The target is a DNA replication complex GINS family protein from Heimdallarchaeum.

Target sequence: MHLTKDEVLKELERLQHDFEEKKVEVKCLESREEFDIGGKKIKLQKGSILQIPFWIAYILHKESLVEYDFLKKFNLSSVHFLTEKEKAKKALQPIDPFFYIIAKKTIEEFKEQKTISFRELEILEIELRELMTLRLNKVINMSTKSKNITSTIRNLTVEEKWLYDIVADAVEKWKIMVG

Starting minibinder sequence: MSLSERLLEAALEVLEEALGPEMYEEFMEENGDEIEEIAEEAGDSENDPDEQFIDILKALFLLFFDFMFNFSSS

The predicted pose of the binder on its target:
Amino acid sequence: MHLTKDEVLKELERLQHDFEEKKVEVKCLESREEFDIGGKKIKLQKGSILQIPFWIAYILHKESLVEYDFLKKFNLSSVHFLTEKEKAKKALQPIDPFFYIIAKKTIEEFKEQKTISFRELEILEIELRELMTLRLNKVINMSTKSKNITSTIRNLTVEEKWLYDIVADAVEKWKIMVG
Amino acid sequence: MSLSERLLEAALEVLEEALGPEMYEEFMEENGDEIEEIAEEAGDSENDPDEQFIDILKALFLLFFDFMFNFSSS
């Protein structure tokens, strides 16, 4: 079976989509009569707070109909805190299961709408790369071990779980091959 | 072929299996120079083969996440 780039991206997005069914809090920016979105009926009242699945929140945010409460939690200070905590501890630290999805989408939004300065965006991207590097090193190390603490495994994002499973299988096969 | 090059080849087989052939080819075209550096850096180390393989996997998946997520400012 041969997959195109778009088909591979869709498979990765499908894995992430299963985690996007978790509900997030949004603030409605405009009123809208009831409408269907992906088989769900949504009605918006300006100023109201809704609890909706993340994937719906993303679509409505792109249409400027809702504001993500997560944007208040995703900023240079919070990313710096996560990075420093990850540096300070040997074990993989707790993080929002949607963290990488939120980070990617938020940075794209900042670049498109220029809502933060270029310098702040540059620093944010540097901090995110450092955090990602720290976590990936830990995830790969975890994949090489036969036994991991259950609470640490629960700290994996969906992308990190995908990576963990792939690397664990590869390391086992490699050890058999090279004897 | 050096040990580090053999280990890189094995790690790339892991990546190709995970990504599928078309995504893998695109990744390889975009990142060929960086991938060669990964093998050279691993081979220049004093690490044993198991550690070199793990270091190569770490570098490859970090490069892939950069490729897919584009967090870097240019």

All structures and effects on binding here are computed predictions, and none has been tested by experiment.

## Arginine at 17

What does arginine in place of Glu17, on the binder's first helix, do?

Result: The mutant ranks about the same, so the starting design stays the baseline. Glu17 only grazes the target's Lys173, while arginine brings a like charge close to it. Binder Phe71 also loses contact with target Met132, but the changes carry no evident net cost.

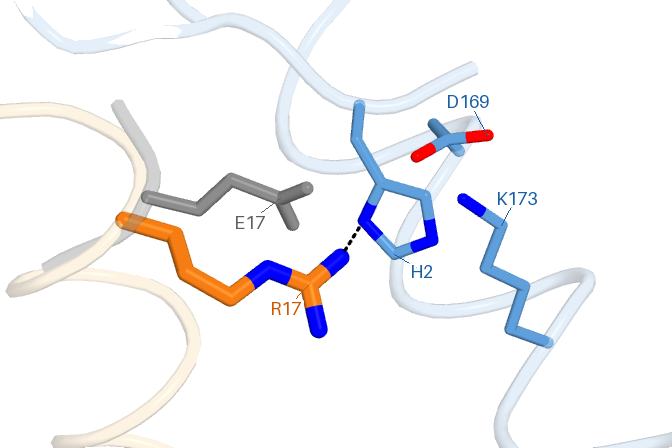
Arginine in place of Glu17 near target Asp169 and Lys173, with the old side chain gray, the new one orange and target residues blue. In every panel, a dashed line is a polar contact in that particular model; some don't hold up in repeat predictions, and the text doesn't count them.

## Valine at 63

Does valine in place of Leu63, on the binder's third helix, matter?

Result: It brings a large predicted gain and becomes the baseline. Neither side chain touches the target steadily, although binder Ala18 now meets target Trp162. The smaller residue may let the helices settle differently, but the contacts do not explain a gain this large.

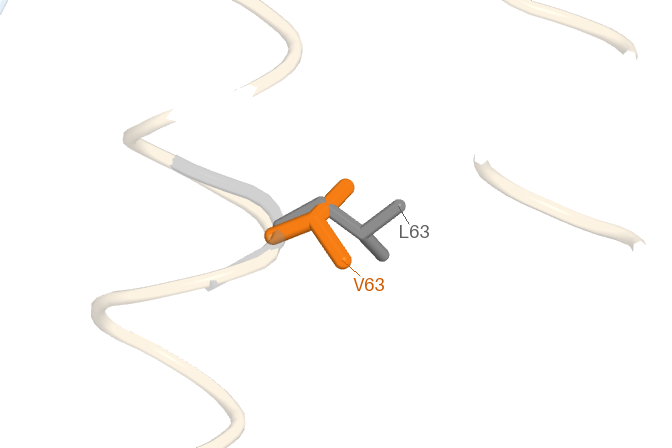
Valine in place of Leu63, with no target residue close enough to draw.

## Phenylalanine at 66

How does the binder fare with phenylalanine in place of Asp66, also on the third helix?

Result: It ranks worse, and Asp66 stays. The aspartate forms a salt bridge with target Arg129, whereas the ring rests against Arg129 and Met132. The binder shifts, its Ala18 leaving target Trp162 and its Phe71 leaving target Ala103. On this baseline, the new packing apparently fails to repay those losses.

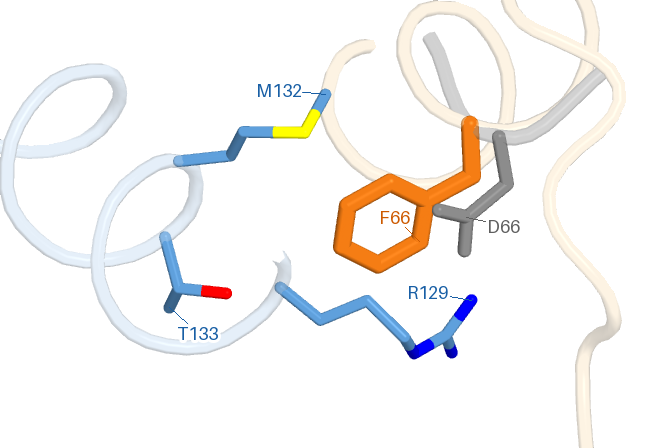
Phenylalanine in place of Asp66 beside target Arg129, Met132 and Thr133.

## Serine at 42, leucine at 68

What about serine in place of Ala42 on the second helix, with leucine in place of Met68 on the third?

Result: The pair gives a large predicted loss and is dropped. Position 42 has no steady target contact either way. Position 68 trades a backbone hydrogen bond with target Lys104 for packing against target Val8 and Leu9, while binder Ala18, Leu19 and Phe61 all lose target Trp162. Neither mutation is tested alone, so the blame cannot be assigned.

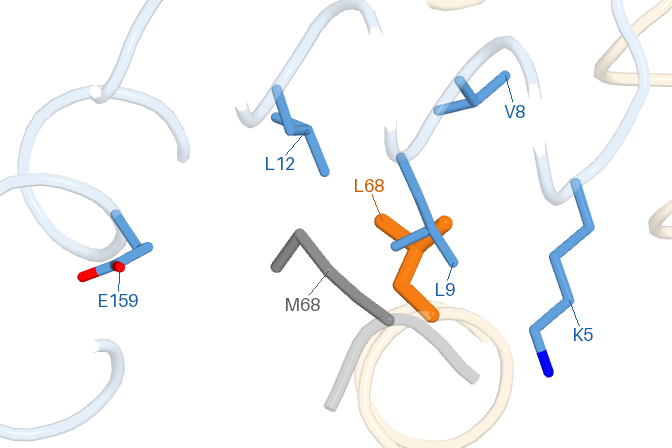
Leucine in place of Met68 near target Lys5, Val8 and Leu9.

## Tryptophan at 69

What happens with tryptophan in place of Phe69 on the third helix?

Result: The mutant ranks far worse, leaving the baseline unchanged. Phe69 lies against target Tyr100, Lys104 and Glu159. Tryptophan keeps Lys104, adds a backbone hydrogen bond to it and reaches Leu128 and Met132. However, the binder moves, and its Ala18, Leu19 and Phe61 part from target Trp162. In this setting, fitting the larger ring may cost more than it earns.

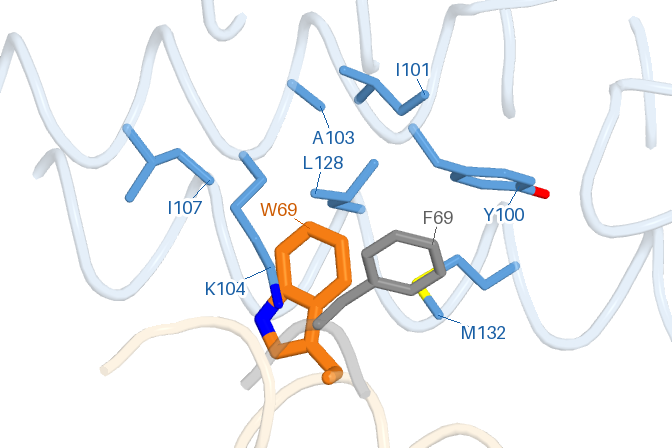
Tryptophan in place of Phe69 among target Tyr100, Lys104, Leu128 and Met132.

## Isoleucine at 61

How does isoleucine in place of Phe61 affect the third helix's fit?

Result: The predicted loss is large, and Phe61 is kept. Its ring sits against target Trp162, Leu163 and Val167, whereas the mutant cannot be placed reliably on the target. Isoleucine is also hydrophobic, so the ring's size and shape probably matter.

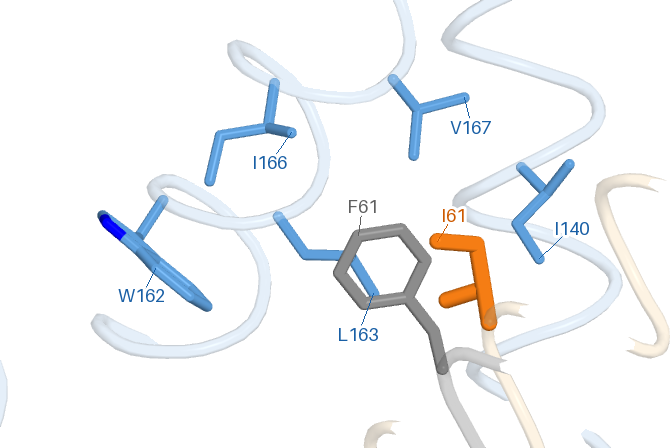
Isoleucine in place of Phe61, with target Trp162, Leu163 and Val167.

## Serine at 14

What comes of serine in place of Val14 on the first helix?

Result: This ranks worse and is set aside. Valine makes a nonpolar contact with target Ala170. Serine keeps that contact and hydrogen bonds to target Asp169, Lys173 and the Ala170 backbone. Yet the binder shifts, breaking hydrogen bonds from its Asp50 to target Trp174 and its Lys58 to target Asn141. Here those losses seem to outweigh the local gains.

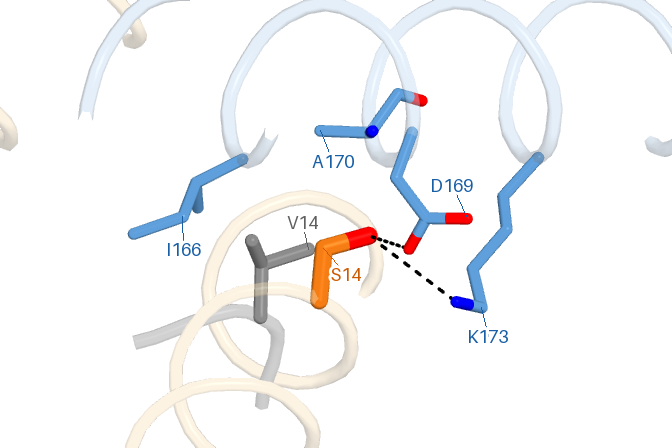
Serine in place of Val14 near target Asp169, Ala170 and Lys173.

## Lysine at 62, tryptophan at 69

How does lysine in place of Leu62 combine with tryptophan in place of Phe69, both on the third helix?

Result: Together they rank far worse, and the baseline holds. Leu62 touches target Thr133 and Leu136, but the charged lysine retains only Thr133. Trp69 meets target Lys104, Ile107 and Leu128 in a shifted pose, and binder Phe65 also loses Leu136. Trp69 alone already gives a large predicted loss, so lysine's share is unclear.

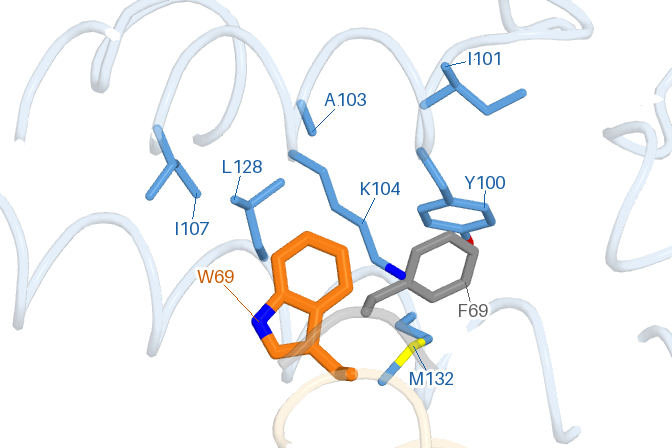
Tryptophan in place of Phe69 near target Lys104, Ile107 and Leu128.

## Alanine at 57, asparagine at 65

What if the third helix carries alanine in place of Leu57 and asparagine in place of Phe65?

Result: A large predicted loss follows, and both are discarded. Leu57 lightly brushes target Ile140, Val167 and Val171, while Phe65 nestles against target Met132, Leu136, Glu159 and Leu163. The mutant has no dependable modeled position. Removing hydrophobic bulk from this mostly nonpolar surface is a likely cause, though the mutations' effects cannot be separated.

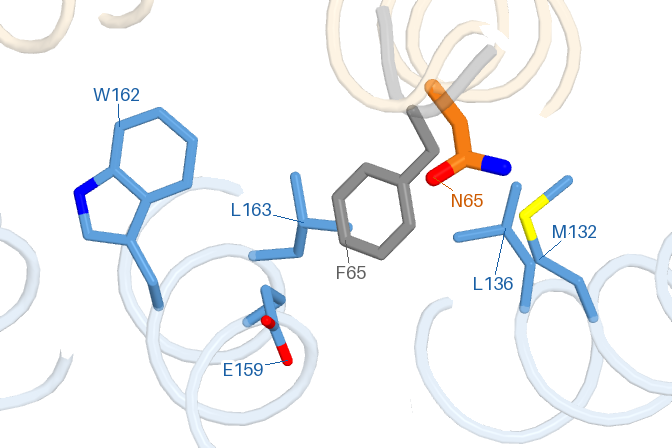
Asparagine in place of Phe65, with target Met132, Leu136, Glu159 and Leu163.

## Leucine at 23

Does leucine in place of Met23, on the second helix, change the ranking?

Result: The mutant ranks far worse, so Met23 remains. Methionine has no steady target contact in the baseline, while leucine reaches target Lys5 and Val8. Meanwhile, binder Ala18 and Phe61 lose target Trp162, and binder Phe69 loses target Tyr100. The new contacts may come at the expense of the main interface.

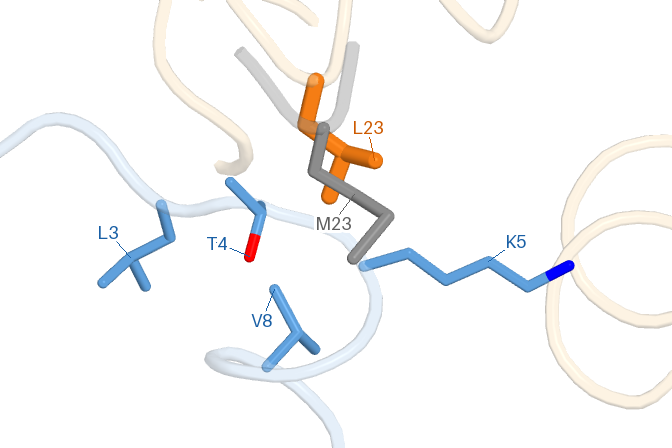
Leucine in place of Met23 near target Lys5 and Val8.

## Phenylalanine at 66, tryptophan at 69

What do phenylalanine in place of Asp66 and tryptophan in place of Phe69 do together?

Result: They give a predicted loss and are not adopted. Phe66 exchanges the salt bridge for packing against target Arg129 and Met132, while Trp69 contacts target Tyr100, Lys104, Leu128 and Met132. As the binder shifts, its Ala18 and Leu19 leave target Trp162 and its Asp50 loses the hydrogen bond to target Trp174. The setback is smaller than with Trp69 alone, suggesting that Phe66 helps accommodate it.

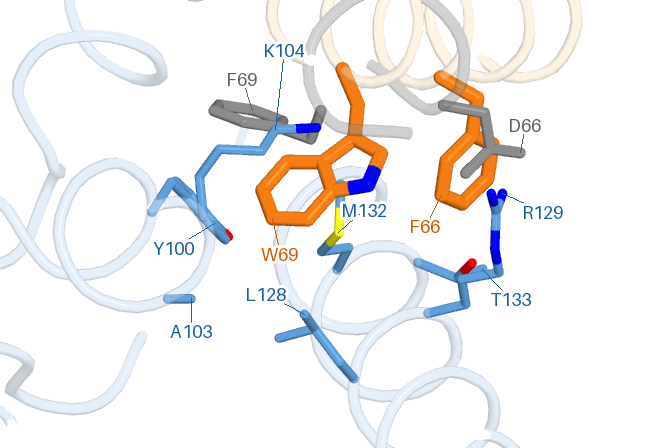
Phenylalanine in place of Asp66 and tryptophan in place of Phe69, near target Tyr100, Lys104, Arg129 and Met132.

## Glycine at 74

What is the effect of glycine in place of Ser74, in the loop ending the binder?

Result: It ranks far worse, and serine stays. Neither residue has a lasting contact with the target, so the contacts leave this outcome unexplained.

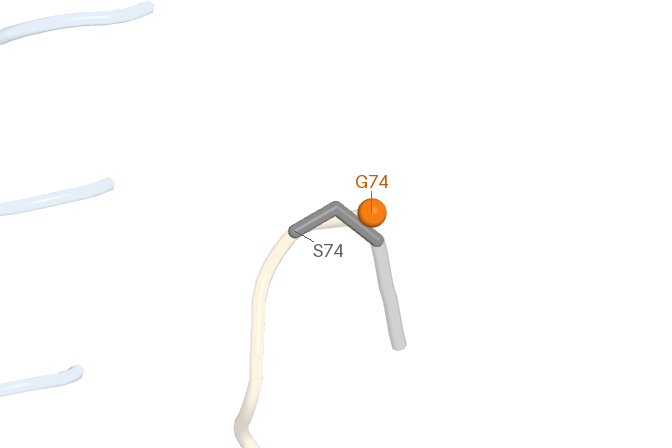
Glycine in place of Ser74, with no target residue near enough to show.

## Glycine at 7, serine at 14

How does the first helix fare with glycine in place of Leu7 and serine in place of Val14?

Result: The mutant ranks better and becomes the baseline. Leu7 leans on target Trp174, whereas glycine only skims Trp174 and Met177. Ser14 again hydrogen bonds to target Asp169, Lys173 and the Ala170 backbone. Binder Leu3, Arg6 and Ala10 gain contacts with target Trp174, Met177 and Lys173, respectively, although some third-helix packing is lost.

Ser14 alone ranks worse, so Gly7 makes the difference in this pairing. Removing the leucine side chain may let the helix lie closer to the target. Gly7 is not tested by itself.

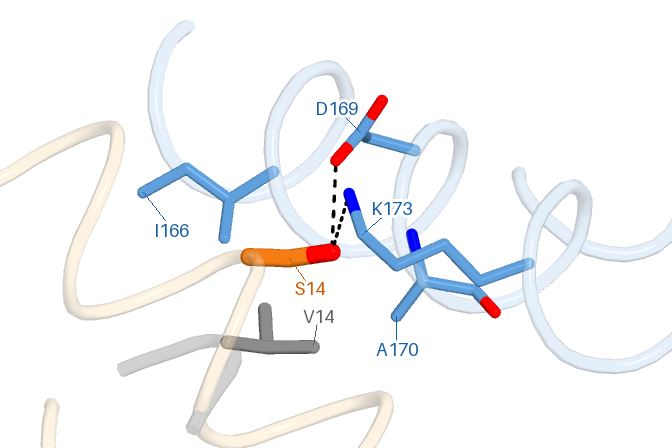
Serine in place of Val14 beside target Ile166, Asp169, Ala170 and Lys173.

## Positions 66 and 69 together

With Gly7 and Ser14 present, what do phenylalanine in place of Asp66 and tryptophan in place of Phe69 do?

Result: The pair now yields a predicted gain and joins the baseline. Phe66 again swaps the salt bridge for packing against target Arg129 and Met132. Phe69 touches only target Glu159 in this background, while Trp69 spreads across target Tyr100, Ala103, Lys104, Ile107, Leu128 and Met132, with a backbone hydrogen bond to Lys104.

The pose shifts, so that binder Phe71 gives up target Tyr100, Ala103 and Lys104 and binder Phe65 regains target Leu136. The altered first helix plausibly lets both new rings fit at less cost elsewhere.

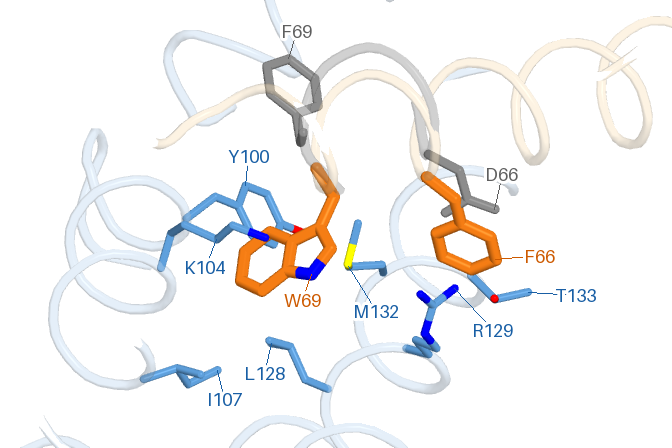
Phenylalanine in place of Asp66 and tryptophan in place of Phe69, among target Tyr100, Lys104, Ile107, Leu128, Arg129 and Met132.

## Glutamate at 65

What follows from glutamate in place of Phe65 on the third helix?

Result: The mutant ranks far worse, and Phe65 is retained. The ring lies among target Tyr100, Met132, Leu136 and Leu163, and with glutamate no reliable pose emerges. A charged side chain probably suits this hydrophobic patch poorly, consistent with the predicted loss for the mutant containing polar Asn65.

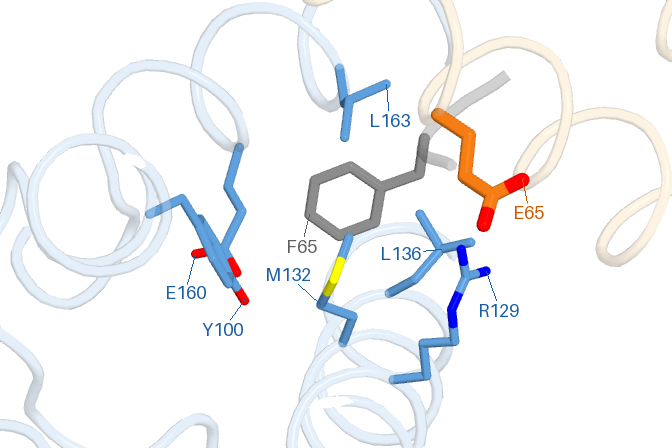
Glutamate in place of Phe65, laid onto the baseline's pose near target Tyr100, Met132, Leu136 and Leu163.

## Lysines at 6 and 62

What about lysine in place of both Arg6 on the first helix and Leu62 on the third?

Result: The ranking is essentially unchanged, and the baseline stands. Lys6 preserves arginine's charge and its contact with target Met177. Lys62 keeps target Thr133 but loses Leu136, and binder Leu3 loses Met177. Those contacts appear dispensable in this combination.

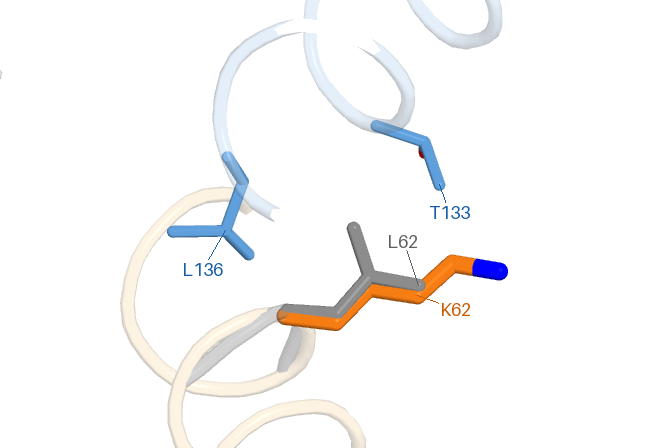
Lysine in place of Leu62 beside target Thr133 and Leu136.

## What the predictions favor

The best design carries Gly7, Ser14, Val63, Phe66 and Trp69. It ranks far better than the start, and its interface is predicted with confidence.

Final sequence: MSLSERGLEAALESLEEALGPEMYEEFMEENGDEIEEIAEEAGDSENDPDEQFIDILKALFLVFFFFMWNFSSS

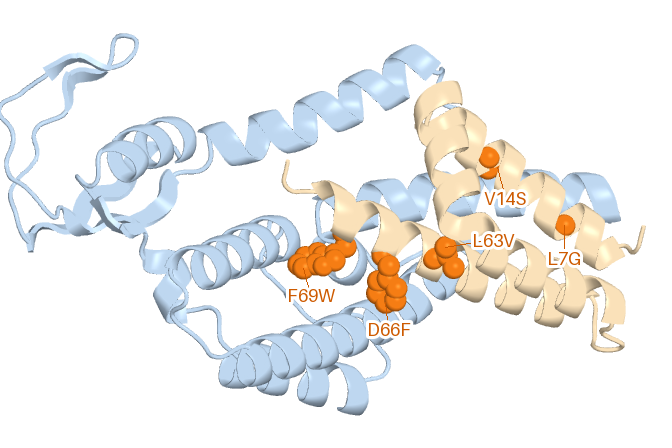
The whole final complex, with the target pale blue, the binder pale orange and side chains that differ from the start as orange spheres.

The predictions favor an aromatic face on the binder's third helix. Phe61 and Phe65 cover the hydrophobic surface around target Leu136, Leu163 and Val167, and binder Phe53 rests against target Trp174. On the first helix, they favor a small hydrogen-bonding serine at 14, facing target Asp169 and Lys173, when it is paired with glycine at 7. Only with that pair present do Phe66 and Trp69 bring a predicted gain, packing around target Met132. Val63 and Ser74 are also preferred over the alternatives tried, for reasons the contacts do not reveal.

The predictions argue against replacing the ring at 61 with isoleucine or putting polar or charged residues at 65. They also disfavor the mutants that gain contacts near target Val8 while giving up packing at the main site.